The target was an AraC effector-binding domain-containing protein from Actinomycetota.

Target sequence: MSEYLIETRRVQPRSLLCKVVICTEEERPRAVQEAIAEVAAYLEEYRVEPFGPAVAIYHSTIAGLMELEVGFPLEYVFPGRGRLRESELPSGAVAWTCHVGPHENLQEAYQAISLWALQTGHDLAGPPWDSYVSDPLQVRDVSRLVTEVYWPLR

Starting minibinder: GRKEKEDEYSDKLLKLFRKSKKEAEDELKEANEEGQITDKDLAIAQQAFYFEKDPDEAVESIRKKSSNEALIEIVKSIAEKAERKIEEFAKAH

Backbone model:
């Protein structure tokens, strides 16, 4: 049974360069990876260094389709091109925890935050997001993947 | 080319998705303003739509947090309408 240590944190405003992705839950790992690679290639072309790990922001799921913003935080705004867009990470108070293991089990971390918020009287807002601390292209043992999850608080 | 057709398909799907999202948000807000659901119910519905993949899962999630049958019926109706629209889109493309 996974046990999550949940903390409140404050996150600073961050520019994001991203791609909007529509996918099913089954498609999500491949769709996220392909979007990350596309954004990374664009930033590399212009020698722009990301300001942290890749992220995926969950905007909503309707009829089994998820709308995600997938990309990299940046220190400064950098213009998009084509299907790559300027955006921002949510800022302010968040619930935070760390998930170690397969990305298919990330929902457990968000469920733990939801229970924690109920138990402590915090109000969840949105959108929640993943930060992929471990690069899945470099970490082959999925049981060792480290993902931070953030859920904005009202 | 193939990439251009896939981009066009994705653009149309995103537009449909966002229209369906807007309609759902408007319906929930109207129910809240009319007193059918509380502010807490509205938040519960919004949380369910971040991760639940089909109408049955959305209803199951909400039942754990609310006993308001009006909320459950509204969410189920929203999810079923969205599912039908996505199915019709897939058939047309």
């Amino acid at each position: 049974m996974s046990e999550y240590l949940i903390e409140t944190r404050r996150v600073q405003p961050r520019s994001l360069l991203c791609k909007v992705v529509i996918c099913t839950e089954e498609e999500r790992p491949r769709a996220v990876q392909e979007a990350i690679a596309e954004v990374a290639a664009y930033l590399e072309e212009y020698r722009v260094e990301p300001f942290g790990p890749a992220v995926a922001i969950y905007h909503s799921t309707i009829a089994g389709l998820m709308e995600l913003e997938v990309g990299f935080p940046l220190e400064y705004v950098f213009p998009g091109r084509g299907r790559l867009r300027e955006s921002e990470l949510p800022s302010g108070a968040v619930a935070w925890t760390c998930h170690v293991g397969p990305h298919e089990n990330l929902q457990e971390a968000y469920q733990a935050i939801s229970l924690w918020a109920l138990q402590t009287g915090h109000d969840l807002a949105g959108p929640p997001w993943d930060s992929y601390v471990s690069d899945p292209l470099q970490v082959r043992d999925v049981s060792r993947l480290v993902t931070e999850v953030y859920w904005p608080l009202r | 080319g193939r990439k251009e057709k896939e981009d066009e398909y994705s653009d149309k799907l995103l537009k449909l998705f966002r229209k369906s999202k807007k309609e759902a948000e408007d319906e929930l807000k109207e129910a809240n303003e009319e007193g059918q659901i509380t502010d807490k119910d509205l938040a519960i519905a919004q949380q369910a739509f971040y991760f639940e993949k089909d109408p049955d899962e959305a209803v199951e999630s909400i039942r754990k947090k609310s006993s308001n049958e009006a909320l459950i019926e509204i969410v189920k109706s929203i999810a079923e309408k969205a599912e039908r629209k996505i199915e019709e889109f897939a058939k047309a493309h």

All structures and binding effects described here were predicted by computation, not measured.

Relative to the starting design, the swap S10F was predicted to strongly favor complex formation. In the binder's first helix, Ser10 had only grazed target Arg83, whereas Phe10 lay against Val20 and Ile22 on a target strand. Covering these nonpolar side chains with a ring probably explained the gain, perhaps helped by new contacts elsewhere, including a hydrogen bond between binder Asp7's backbone and Arg83. This mutant became the incumbent.

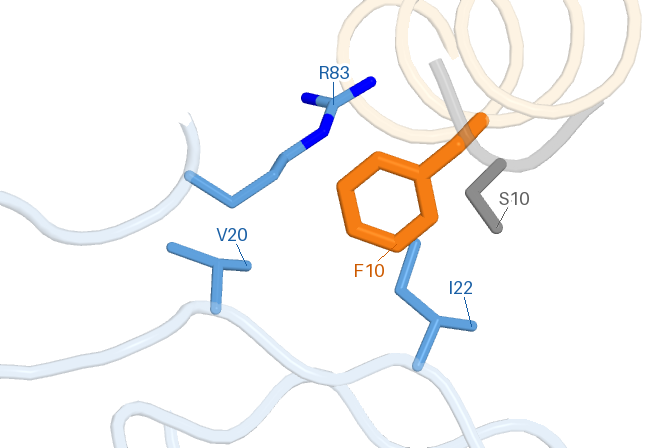
S10F beside target Val20, Ile22 and Arg83, with the old side chain gray, the new one orange and target residues blue. Each close-up shows one of several predicted models, with close polar atoms joined by dashes; some don't hold up in repeat predictions, and the text doesn't count them.

The D7E, F10Y and F17E mutant showed much poorer predicted binding and was dropped. Along the first helix, Glu7 kept the salt bridge to target Arg83, while Tyr10 held target Ile22 but lost Val20. Phe17 had rested on target Ile62, Leu65 and Glu67; Glu17 hydrogen-bonded to target Ser60 but left Leu65 and brought a negative charge near Glu67. Repulsion and poorer nonpolar coverage were plausible causes, though no swap was isolated.

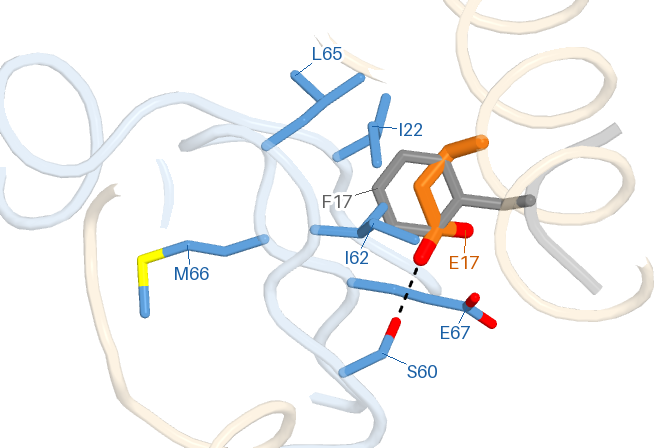
F17E among target Ile22, Ser60, Ile62, Leu65 and Glu67.

Q47R with E52M amounted to a large downgrade in modelled binding, and the incumbent stood. In the second helix, Arg47 still leaned on target Leu124 and Trp151 but lacked Gln47's hydrogen bond to target Ser114. Binder loop position 52 only skimmed target Thr61 with either side chain, making the missing bond the more visible suspect.

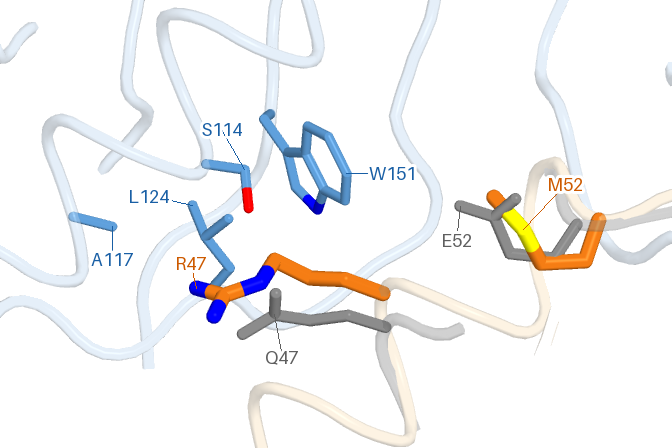
Q47R and E52M, with target Ser114, Leu124 and Trp151.

For the L14F and F17N mutant, the interface was computed to bind far worse, and neither swap was kept. Binder Leu14 had covered target Val20, Ile22 and Glu67, one helical turn from Phe17. The mutant could not be placed reliably on the target, so its contacts were unknown. Crowding at position 14 or lost nonpolar surface at 17 might have been responsible.

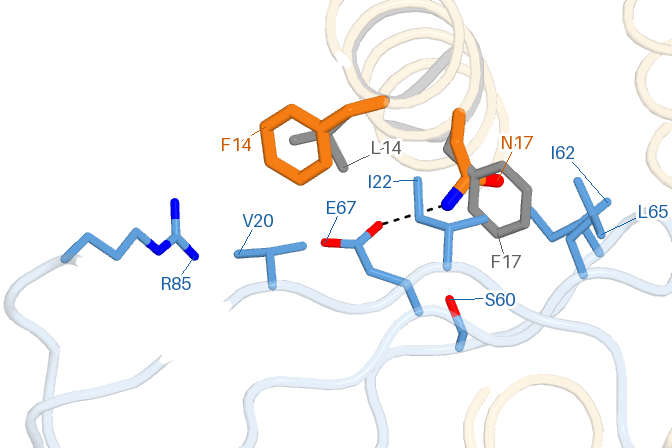
L14F and F17N, with target Val20, Ile22, Ile62, Leu65 and Glu67.

Carrying F49H and E83N, the binder was expected to be much weaker than the incumbent, which stayed. His49 preserved the second helix's backbone hydrogen bond with target Thr61. In the fourth helix, Asn83 remained against target Ala63 and added a hydrogen bond to its backbone. Elsewhere, binder Lys53 gained a salt bridge to target Glu26, but binder Asp7 and Asp11 each lost a polar link to target Arg83. Contacts at the swapped positions did not explain the decline.

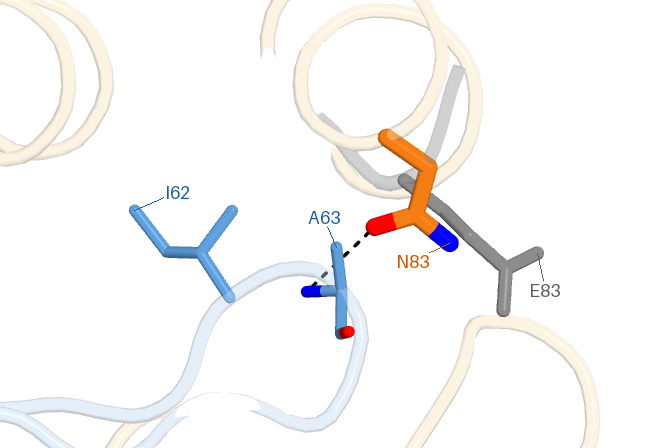
E83N beside target Ile62 and Ala63.

Relative to the incumbent, A43S was predicted to disfavor complex formation and was set aside. Ala43, in the second helix, had scarcely reached target Arg154, while Ser43 hydrogen-bonded to the backbone of target Leu124. Meanwhile, binder Asp7 lost its packing and backbone hydrogen bond with target Arg83. The new bond apparently did not repay those losses or the cost of drawing a hydroxyl out of water.

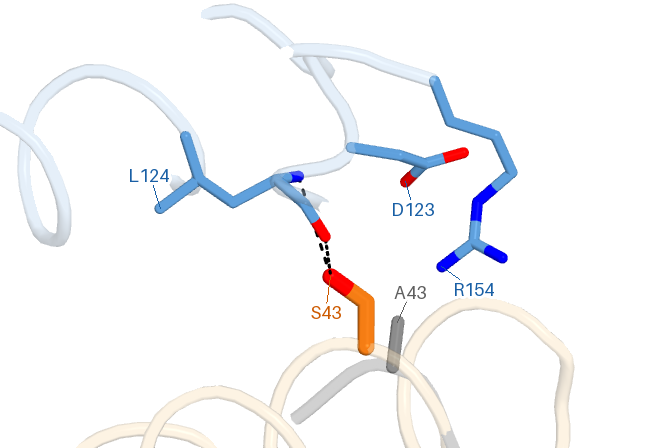
A43S near target Asp123, Leu124 and Arg154.

The E27K and I86V mutant showed better computed binding and became the incumbent. Position 27, in the first helix, had no lasting target contact before or after. In the fourth helix, Val86 sat on target Ile62 and Ala63 as Ile86 had, and binder Ala82 now also reached Ile62. The smaller side chain may have let the helix settle closer to this target loop, but a contribution from the charge reversal could not be excluded.

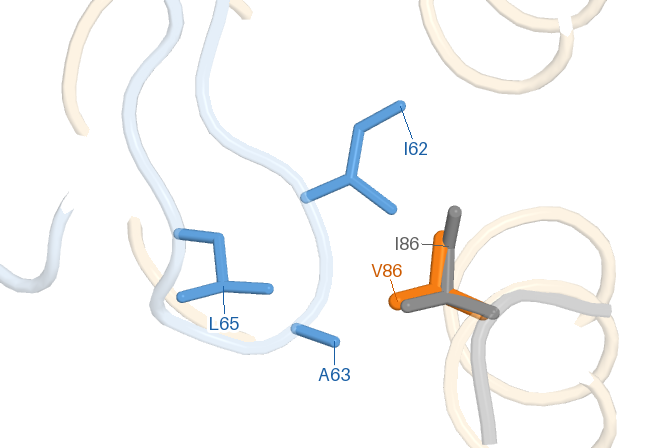
I86V beside target Ile62, Ala63 and Leu65.

Together, A43E, Q47K and Y50Q were a steep downgrade in predicted binding and were discarded. Binder Glu43 formed a salt bridge with target Arg154 but lay near the like-charged Asp123, which Ala43 had touched. Binder Lys47 did the reverse, pairing with Asp123 close to Arg154, and gave up Gln47's hold on target Ser114 and Trp151. Binder Tyr50 had nestled against target His59, Gly126, Pro127 and Pro128, a surface Gln50 hardly reached. Salt bridges flanked by like charges seemed a poor exchange for that fit.

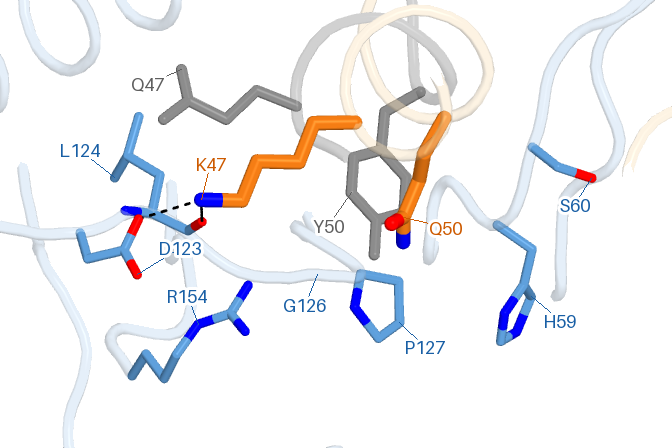
Y50Q and Q47K, with target His59, Asp123, Leu124, Pro127 and Arg154.

With F17M and V86I, the modelled interface bound about as well as before, so the incumbent remained. Binder Met17 kept target Leu65 and Glu67 and traded Ile62 for Ile22 and Met66, suggesting that a flexible nonpolar chain could stand in for the ring. Ile86 retained Val86's partners, while binder Ala82 lost target Ile62. Opposing effects of the two swaps could also have cancelled.

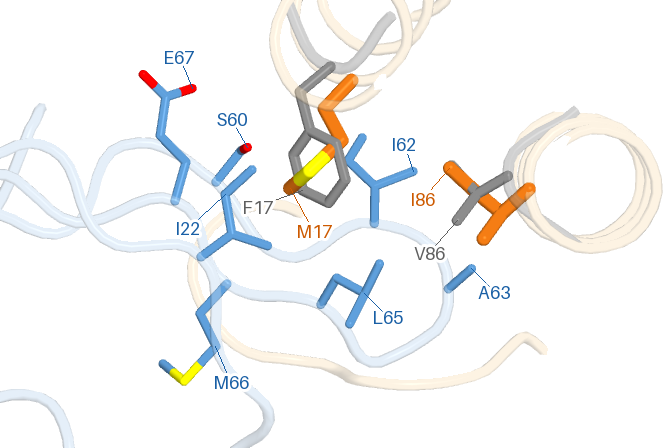
F17M and V86I, with target Ile22, Ile62, Ala63, Leu65, Met66 and Glu67.

Carrying Q47H and K53L, the binder was predicted to be far weaker than the incumbent and went no further. His47 touched target Ser114 and Trp151 but lost glutamine's hydrogen bond and its contact with target Leu124. In the binder loop, Leu53 kept Lys53's backbone bond with target Gly64 and added packing around Glu25, Thr61 and Met66. Binder Ala82 and Val86, however, both left target Ile62. The missing Ser114 bond was again a possible, unproven cause.

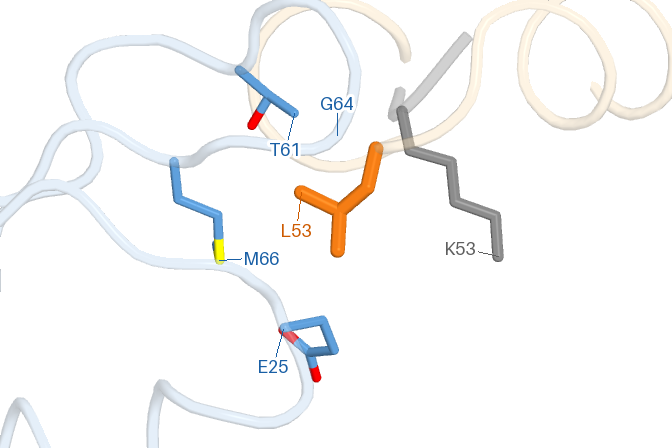
K53L among target Glu25, Thr61, Gly64 and Met66.

Against the incumbent, R18M with F49I was computed to strongly disfavor complex formation, and both were rejected. Met18, in the first helix, escaped Arg18's proximity to the positive target Arg85 but forfeited its salt bridge to target Glu67. Ile49 lost the backbone hydrogen bond with target Thr61, and binder Leu14 slipped off target Val20 and Glu67. Either polar link might have helped hold the nearby packing in register.

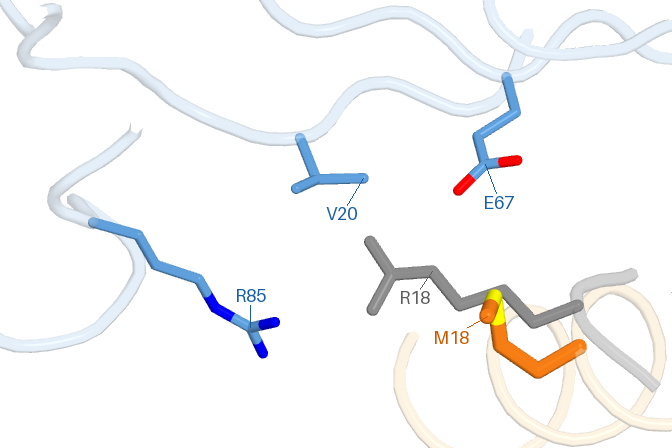
R18M near target Val20, Glu67 and Arg85.

The D39E, A43S and Q46E mutant showed better predicted binding and took over as the incumbent. All three swaps lay in the second helix. Asp39 had only brushed target Arg154, whereas the longer Glu39 formed a salt bridge with it. Ser43 stayed against target Asp123 and bonded to the Leu124 backbone, while Glu46 came lightly against Arg154 and its surroundings, where Gln46 had made no lasting contact. Binder Tyr50 also gained a hydrogen bond to target Gly126's backbone. Since A43S alone had hurt an earlier incumbent, the gain probably depended on its companions or the changed background.

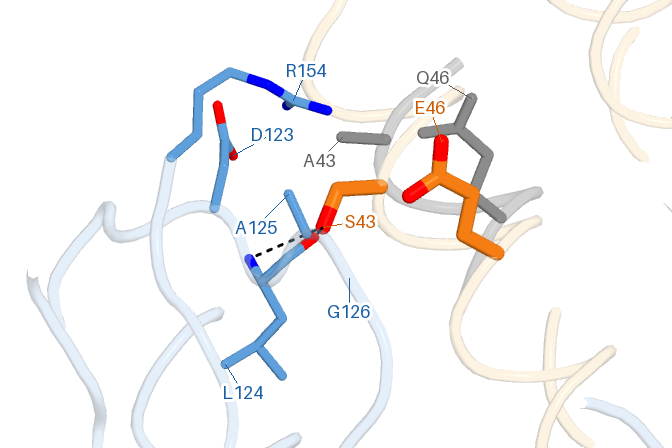
A43S and Q46E, with target Asp123, Leu124, Ala125, Gly126 and Arg154.

E34K with F51L was a large downgrade in computed binding and was not adopted. Position 34, in the first helix, had no persistent target partner with either charge. At the end of the second helix, Phe51 had fitted among target Tyr58, Gln107, Tyr110, Pro128 and Trp151. Leu51 lost Gln107 and presumably filled this aromatic-rich site less well. Binder Asp7 also loosened on target Arg83, and a new salt bridge from binder Lys53 to target Glu25 evidently did not compensate.

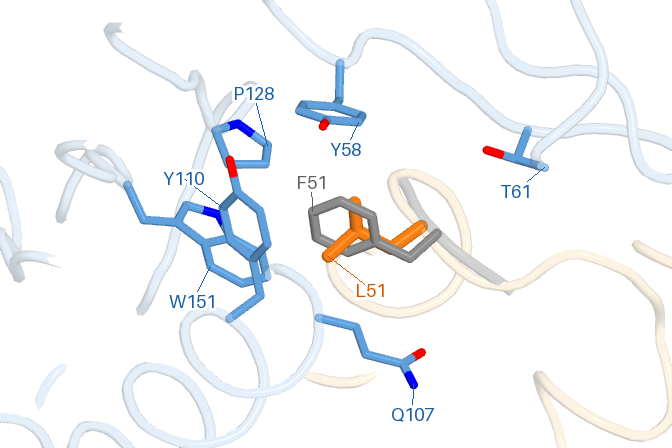
F51L among target Tyr58, Gln107, Tyr110, Pro128 and Trp151.

For the E52P and I78F mutant, the interface was predicted to bind much the same, leaving the incumbent in place. Pro52 in the binder loop only skimmed target Thr61, as Glu52 had, and neither residue at fourth-helix position 78 steadily engaged the target. Binder Tyr50's hydrogen bond to target Gly126 disappeared, suggesting that it was dispensable here.

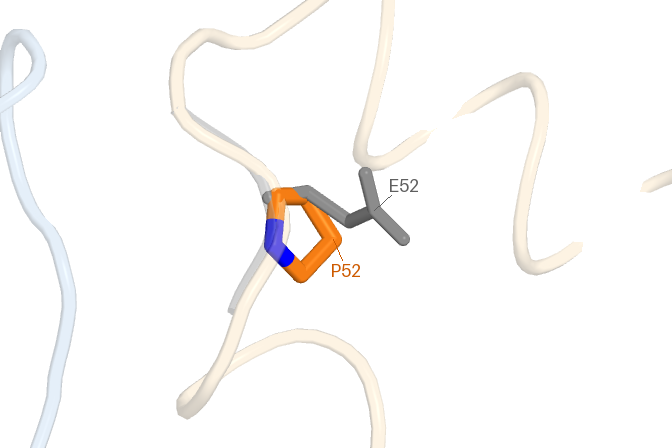
E52P, with no target residue near enough to be drawn.

Carrying F51L alone, the binder was expected to be weaker than the incumbent, so Phe51 stayed. Leu51 retained target Tyr58, Tyr110 and Trp151 but lost Gln107 and Pro128, and binder Asp7 again loosened on target Arg83. This isolated a cost of replacing the ring. The steeper fall alongside E34K hinted that Lys34 had added a penalty, although no direct contact accounted for it.

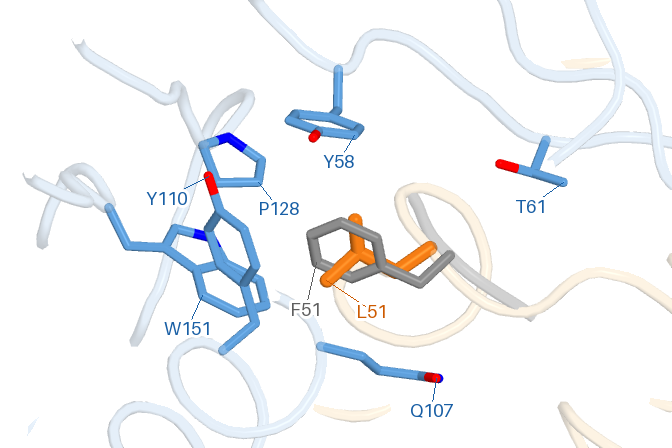
F51L with target Tyr58, Thr61, Gln107, Tyr110, Pro128 and Trp151.

The best design carried S10F, E27K, D39E, A43S, Q46E and I86V. It was predicted to bind far better than the start, with a confidently modelled interface.

Final sequence: GRKEKEDEYFDKLLKLFRKSKKEAEDKLKEANEEGQITEKDLSIAEQAFYFEKDPDEAVESIRKKSSNEALIEIVKSIAEKAERKVEEFAKAH

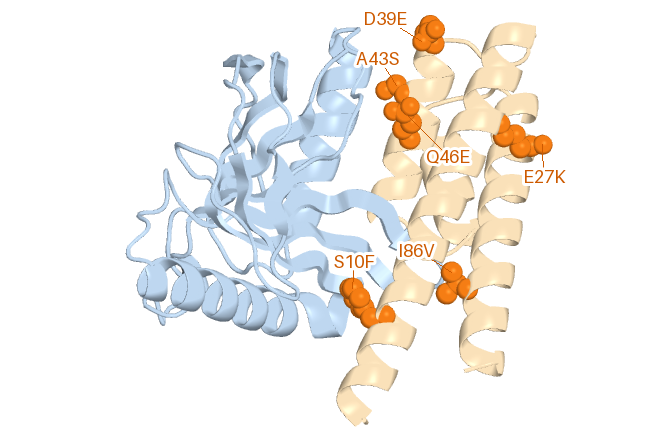
The final complex, with the target pale blue, the binder pale orange and side chains that differ from the start as orange spheres.

Overall, the predictions favored a nonpolar face on the binder's first helix, with Phe10, Leu14 and Phe17 covering target Val20, Ile22, Ile62 and Leu65. Phe10 was the only gain traced to a single swap, and methionine appeared tolerable at 17. Around that face, binder Asp7 and Asp11 paired with target Arg83, and binder Arg18 with target Glu67.

On the second helix, they favored Phe51 in the site lined by target Tyr58, Tyr110 and Trp151. Combined swaps, less conclusively, supported Tyr50 against target Pro127 and Pro128, a neutral Gln47 bonded to target Ser114, and Phe49 with its backbone bond to target Thr61. They also favored Glu39, Ser43 and Glu46 as a set near target Leu124 and Arg154, and a compact Val86, introduced with Lys27, on target Ile62 and Ala63.

The predictions argued against leucine at 51 and against mutants that put polar residues at 17, replaced Gln47, or set like charges beside target Glu67, Asp123 or Arg154. An added hydrogen bond or salt bridge did not reliably make up for lost packing.